Mutations in a minibinder against Helicobacter ribosomal RNA small subunit methyltransferase G

The surface covered by the binder comprised two helical stretches of the target, an adjoining strand and nearby loops, with nonpolar patches set among charged side chains. The target was ribosomal RNA small subunit methyltransferase G from Helicobacter, and the binder was a 71-residue miniprotein. All structures and binding outcomes were predicted in silico by a model, and none was measured.

Target sequence: MKKLEKYIEILEKWNKIHSLSGAKNKKSIQENIEDSLKPLEFEELKWKEQRLILDVGSGNGFPAIPLAIALEVPFILCEPNAKKAAFLHHLKIELELNNVEVVRSKVQDLNLACKPSLITSRALLGTLDLISLCKGVKEATTSFLFFKGSKVKEELEGLKKYKIYNHHYRNYLFIQGESLCNG

Starting binder sequence: NKDKKLLERLTKKFIKNVKEAAPYVLKYHIERAKEKGKVDEKEIQRKMDVFYRTALRDFLKINKELIKKVL

The two are predicted to dock like this:
């Protein structure tokens, strides 16, 4: 919990100094943290069994930073914007997040030795577009967790194994990867 | 060799990315030091050294398998 309080402080100060977009006050930052942590309640994601979580378009650190504080699993945060990536690097150091690695890159340009078991994103791209951009980093068993708005049901065409969790105005779209033992 | 060319390209991009990120991190540390009423250049340099070292370590870790192929 102290790391989350420090995250709020750093984000507020960084926003003041660099005019970083997004949540600008403590209340809004707290709401984004709560939104980021809500999926920890979804048992189907089996969070502690994840081998590597790749967060796409990490921005100000939502959802990846709150999740990485709460979990011991490895995270890679992929962010192409210079200012946002600098912030994420700074956060990793200040919060002592040894399970976090930050890469300034577009996800389609990323070359990973180990493929992620779960890809998270709050990016404002359509579901199929996001999955397509991830084709070089995912494998067949990779699952996805996308933070969506009210129009999530318009993005489900072609998806076979998915579940939508609703909380307030957020829809958390879980897309399950293939099992290792396909019958 | 394709792997060597890829590693060279990624390394050049990494260096450029660190150069672009460093001013943001430096400005943050200077402004926080001013808030404390004391700008200690050695302390700021130490924080920037940690930033550079951590960025390099992450780059090497992420690209570990490509580096092995080139060596």
């Amino acid at each position: 919990m102290k790391k989350l309080e420090k995250y709020i402080e750093i984000l507020e100060k960084w926003n003041k100094i660099h005019s970083l977009s997004g949540a600008k006050n403590k209340k809004s930052i707290q709401e984004n943290i709560e939104d980021s942590l809500k999926p920890l309640e979804f048992e189907e994601l089996k969070w502690k069994e994840q081998r590597l979580i790749l967060d796409v378009g990490s921005g100000n650190g939502f959802p990846a930073i709150p999740l990485a504080i709460a979990l011991e699993v490895p995270f890679i945060l992929c962010e192409p914007n210079a200012k946002k990536a600098a912030f994420l690097h700074h956060l990793k150091i200040e919060l002592e997040l040894n399970n976090v690695e930050v890469v300034r890159s577009k996800v389609q340009d990323l070359n990973l030795a180990c493929k992620p078991s779960l890809i998270t994103s709050r990016a404002l791209l359509g579901t199929l577009d996001l999955i397509s951009l991830c084709k070089g980093v995912k494998e067949a068993t990779t699952s996805f967790l996308f933070f969506k708005g009210s129009k999530v049901k318009e993005e489900l065409e072609g998806l076979k194994k998915y579940k939508i969790y609703n909380h307030h105005y957020r829809n958390y779209l879980f897309i399950q990867g293939e099992s290792l033992c396909n019958g | 060799n394709k792997d060597k060319k890829l590693l060279e390209r990624l390394t050049k991009k990494f260096i450029k990315n660190v150069k672009e990120a460093a001013p943001y991190v430096l400005k943050y540390h200077i402004e926080r030091a001013k808030e404390k009423g004391k700008v200690d250049e050695k302390e700021i340099q130490r924080k920037m050294d940690v930033f550079y070292r951590t960025a390099l370590r992450d780059f090497l870790k992420i690209n570990k398998e490509l580096i092995k192929k080139v060596l």

Binder helix 1 ran from target Arg104 past Ala86 to Trp14 and Ile17, while helix 2 lay against target His89, Lys92, Ile93 and Glu101. Each variant carried one binder mutation and was compared with the parent, the best design up to that point.

1. p.Tyr24Gln, binder against the target: a large predicted regression from the parent. In helix 1, Tyr24 had packed against target Trp14, His18, Lys83 and Ala86, with a backbone hydrogen bond to His18. Glutamine lost only Ala86, and binder Lys27 gained a hydrogen bond to the backbone of target Ile17. The broad aromatic ring probably filled this site better than a slim polar chain could.

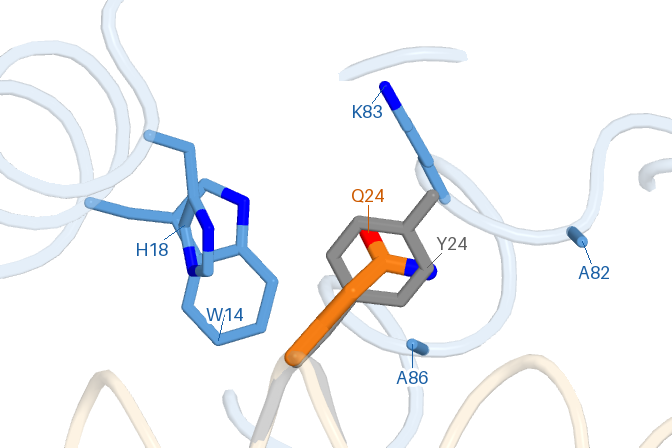
Binder p.Tyr24Gln beside target Trp14, His18, Ala82, Lys83 and Ala86, with the old side chain gray, the new one orange and target residues blue. Each close-up shows one of several predicted models, with close polar atoms joined by dashes; the text counts only contacts that most of the models share.

2. p.Val25Phe was predicted to be binding-neutral. Val25, in helix 1, had only grazed target Trp14, Ala86 and His90, whereas phenylalanine packed against His90 and Ile93. Among other shifts, binder Tyr24 gained target Ala82 but lost Trp14 and Ala86, and binder Arg32 lost its salt bridge to target Glu9. The bulky ring may have disturbed as much as it added, and it was not kept.

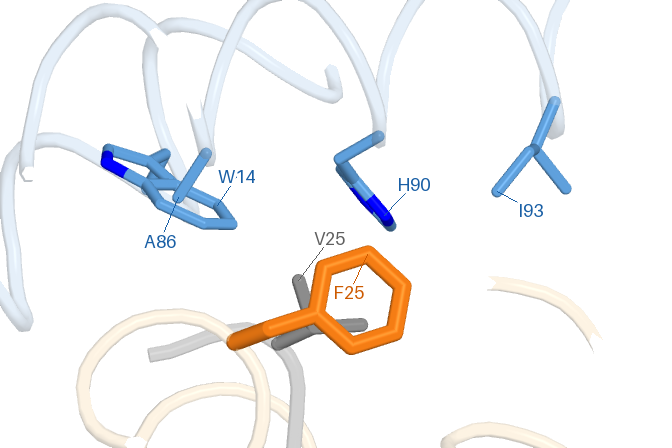
Binder p.Val25Phe with target Trp14, Ala86, His90 and Ile93.

3. Computationally, the binder carrying p.Lys61Leu bound comparably to the parent. Lys61, in helix 2, had formed a salt bridge with target Glu101, which leucine scarcely reached. The ion pair apparently contributed little, as is common where water competes for the charges.

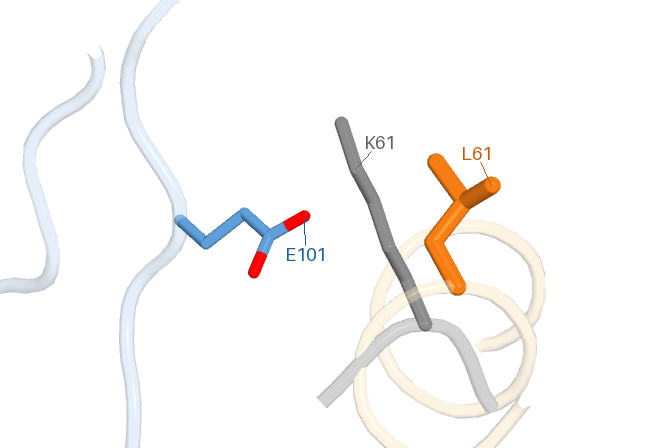
Binder p.Lys61Leu with target Glu101.

4. In silico, p.Phe14His raised affinity for the target, and the variant became the parent. Neither side chain at this helix 1 position made steady contact with the target, so the contacts did not explain the gain. An indirect effect on the binder's own conformation was possible.

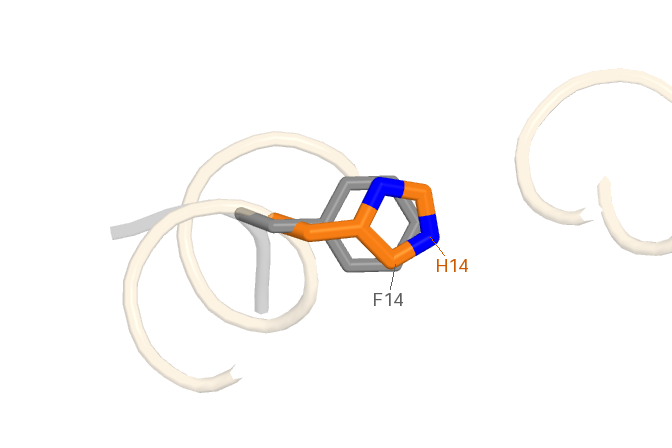
Binder p.Phe14His, with no target residue near enough to be drawn.

5. p.Lys27Asp, binder against the target: a predicted regression from the parent. Lys27, in helix 1, had lain against target Ile17 and His18, but aspartate reached only His18. Lysine's long aliphatic stem likely covered Ile17 in a way that a short carboxylate could not, although the charge reversal may also have mattered.

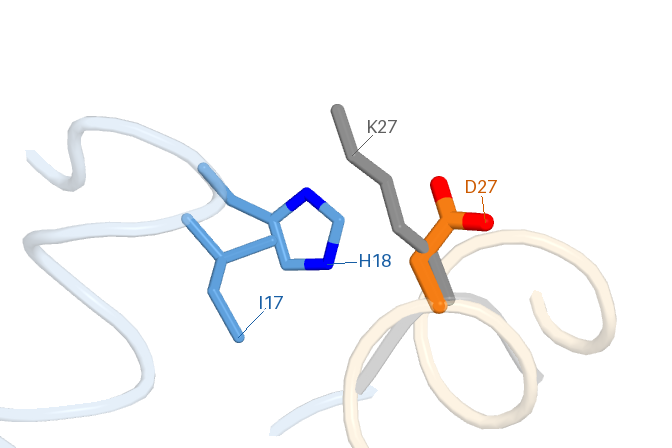
Binder p.Lys27Asp with target Ile17 and His18.

6. p.Val25Leu was a predicted gain for binding and was carried forward. Leucine turned valine's glancing contacts with target Trp14, Ala86 and His90 into proper packing, and binder Tyr24 added target Ala82. One extra carbon seemed enough to fill the gap, without the loss of Tyr24 contacts that had accompanied phenylalanine.

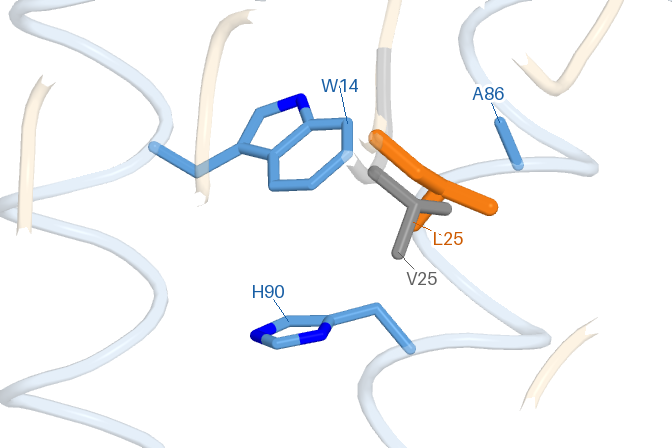
Binder p.Val25Leu with target Trp14, Ala86 and His90.

7. Computationally, the binder carrying p.Asp40Glu bound about as well as the parent. The position lay in a binder loop, and neither residue held a contact with the target. An unchanged outcome was consistent with a charge-preserving mutation away from the interface.

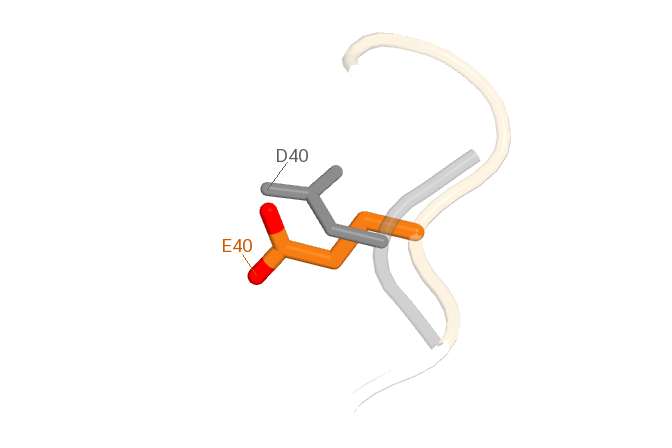
Binder p.Asp40Glu, with no target residue within drawing range.

8. In silico, p.Glu31Gln did not alter affinity for the target. Glutamate and glutamine at this helix 1 position both rested against target Ile17. The contact presumably relied on the carbon stem they share, making the negative charge dispensable.

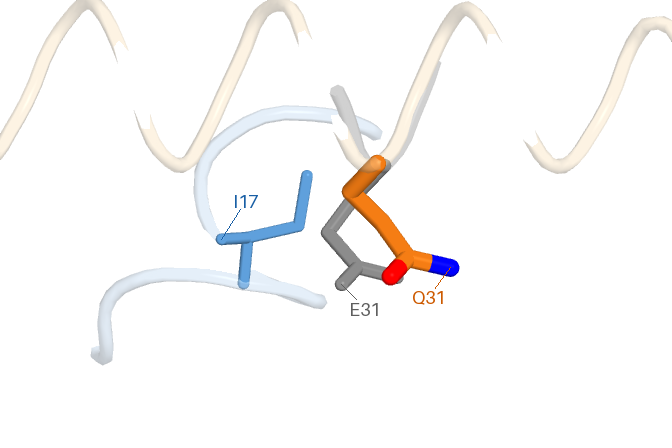
Binder p.Glu31Gln with target Ile17.

9. p.Arg32Tyr, binder against the target: no predicted change from the parent. Arg32, in helix 1, had packed against target Lys13, bringing two positive charges close together. Tyrosine kept the packing and removed that pairing, which suggested that the repulsion had been mild.

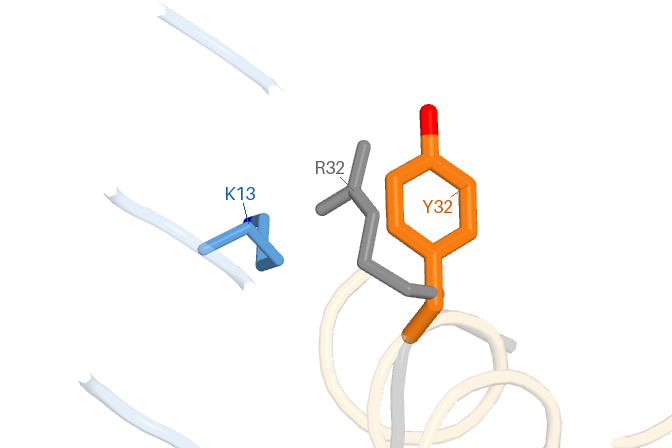
Binder p.Arg32Tyr with target Lys13.

10. p.Glu20Ile was a large predicted loss for binding. Glu20, in helix 1, had formed a salt bridge with target Arg104, whereas isoleucine packed against target Ala82. Binder Tyr24 also lost target Ala82 and Ala86, while binder Tyr28 gained a hydrogen bond to target His90. Both the missing ion pair and the disturbed tyrosine packing probably contributed.

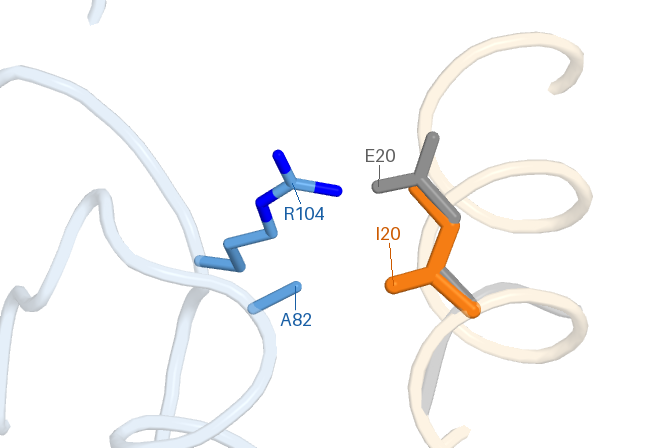
Binder p.Glu20Ile with target Ala82 and Arg104.

11. Computationally, the binder carrying p.Ala21Met bound better than the parent and replaced it. Ala21, in helix 1, had touched only target Ala86, but methionine extended across Ala82, Ala85, Ala86, His89 and Arg104. Binder Glu20 added packing against target Arg104, although binder Tyr24 gave up Ala86. The target's small alanines apparently left room that a long, flexible, nonpolar side chain could fill.

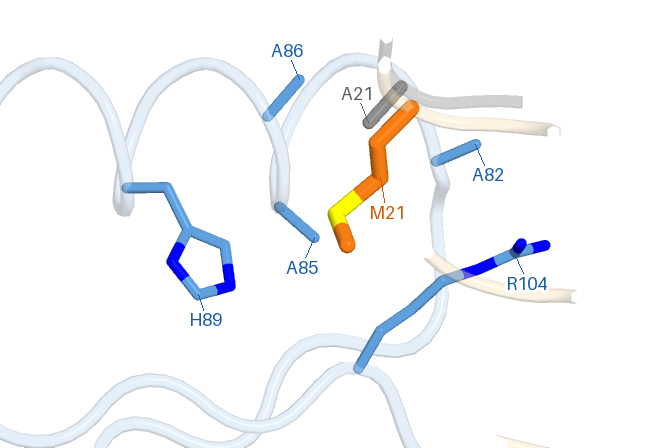
Binder p.Ala21Met with target Ala82, Ala85, Ala86, His89 and Arg104.

12. In silico, p.Tyr24Asn sharply lowered affinity for the target. Asparagine retained target Lys83 but lost Trp14, His18 and Ala82, along with the backbone hydrogen bond to His18. Helix 2 contacts around target Lys92 and Glu101 also rearranged. As with glutamine, a smaller polar amide seemed unable to replace the ring's packing surface.

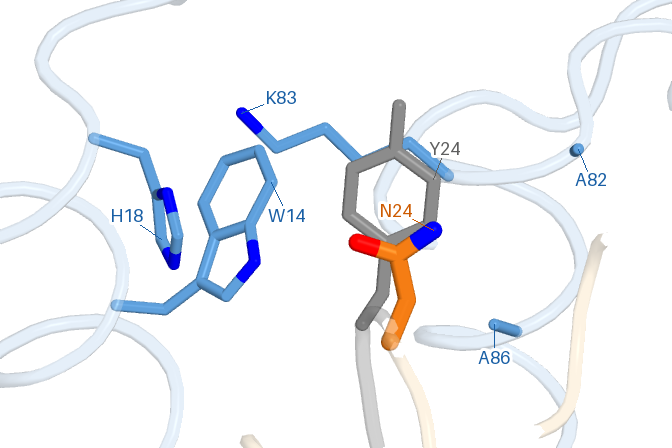
Binder p.Tyr24Asn with target Trp14, His18, Ala82, Lys83 and Ala86.

13. p.Tyr28Phe, binder against the target: no predicted change from the parent. Both rings at this helix 1 position packed against target Lys13, Trp14, Ile17 and His90. The hydroxyl therefore appeared unnecessary, although the need for the ring itself was not tested.

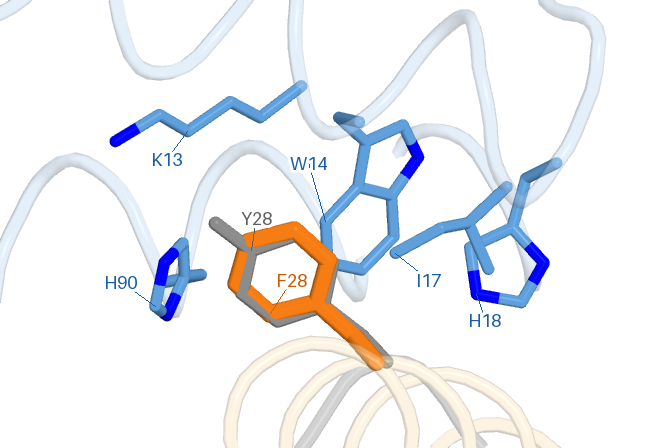
Binder p.Tyr28Phe with target Lys13, Trp14, Ile17, His18 and His90.

14. p.Glu31Met was binding-neutral in the model. Methionine lay against target Ile17, as glutamate and glutamine had. A more hydrophobic side chain brought no benefit, perhaps because this contact buried little surface.

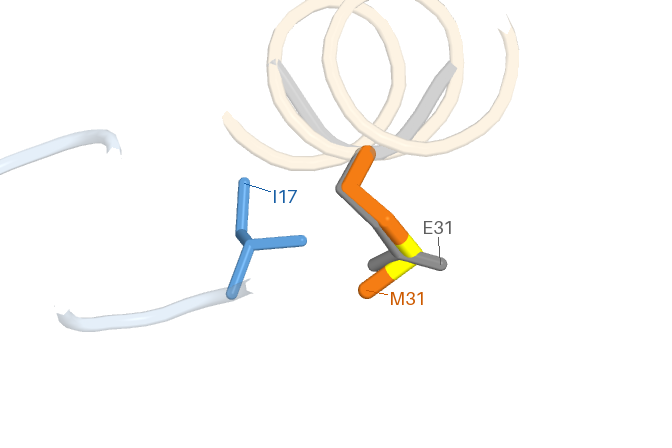
Binder p.Glu31Met with target Ile17.

15. Computationally, the binder carrying p.Phe51Asn bound less well than the parent. Phe51, in helix 2, had packed against target His89, whereas asparagine merely brushed His90 and Ile93. Binder Met21 also lost its contact with target Arg104, and binder Asp58 its packing against target Lys92. The ring probably both covered His89 and helped seat the neighboring parts of the interface.

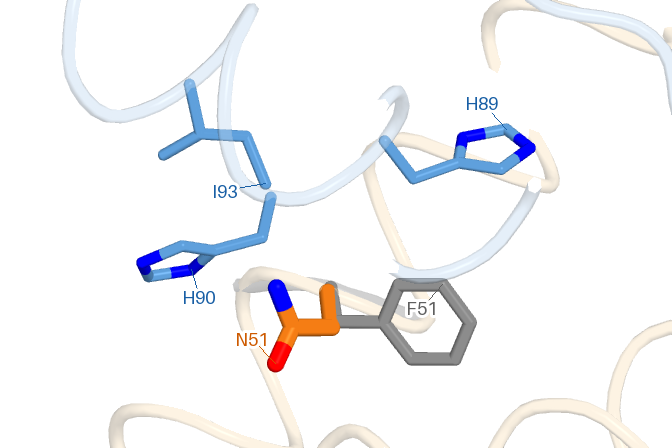
Binder p.Phe51Asn with target His89, His90 and Ile93.

16. In silico, p.Asp58Ala left affinity for the target about the same. Asp58, in helix 2, had packed against target Lys92 and Glu101, with a salt bridge to Lys92 and a hydrogen bond to the Val102 backbone. Alanine kept only the Glu101 contact, which binder Ile62 lost. New salt bridges, from binder Lys13 to target Asp109 and from binder Lys61 to target Glu101, may have compensated. The parent was retained.

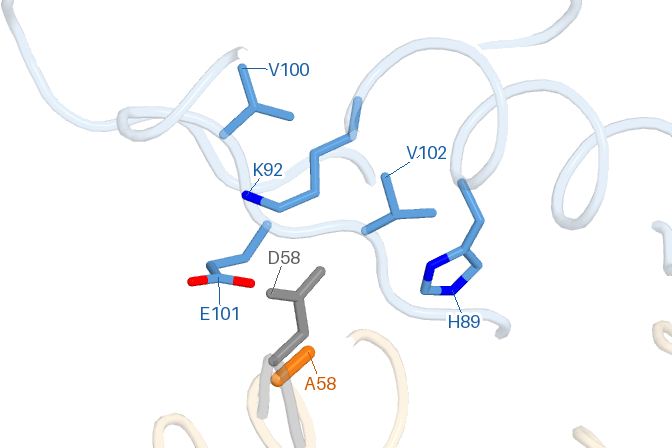
Binder p.Asp58Ala with target His89, Lys92, Val100, Glu101 and Val102.

The best design was p.Phe14His + p.Val25Leu + p.Ala21Met. It was predicted to bind far better than the starting binder, and its interface was modelled with confidence.

Final binder sequence: NKDKKLLERLTKKHIKNVKEMAPYLLKYHIERAKEKGKVDEKEIQRKMDVFYRTALRDFLKINKELIKKVL

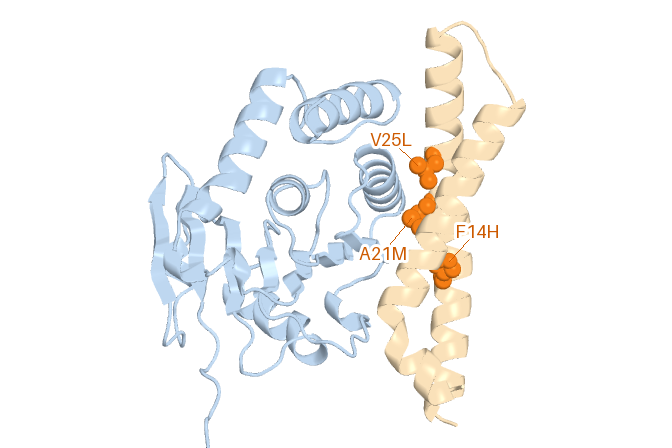
The final complex, with the target pale blue, the binder pale orange and side chains that differ from the start shown as orange spheres.

Overall, the predictions favored close packing of binder helix 1 against the target surface formed by Trp14, His18, Ala82, Ala86 and His90, with an ion pair to Arg104 alongside. On the binder, this meant an acidic residue at position 20, a long nonpolar methionine at 21, an aromatic tyrosine at 24 and a medium-sized leucine at 25, where phenylalanine offered no advantage over valine. They also favored the reach of lysine at 27, over target Ile17, and an aromatic ring at 51, against target His89. Histidine was preferred at binder position 14 for reasons the contacts did not reveal.

Either ring served at binder position 28, and positions 31, 32, 40, 58 and 61 tolerated the mutations tried, even where a salt bridge was removed. The changes to avoid, according to the predictions, were small polar amides in place of binder Tyr24 or Phe51, a short acidic side chain in place of Lys27, and a nonpolar branched one in place of Glu20.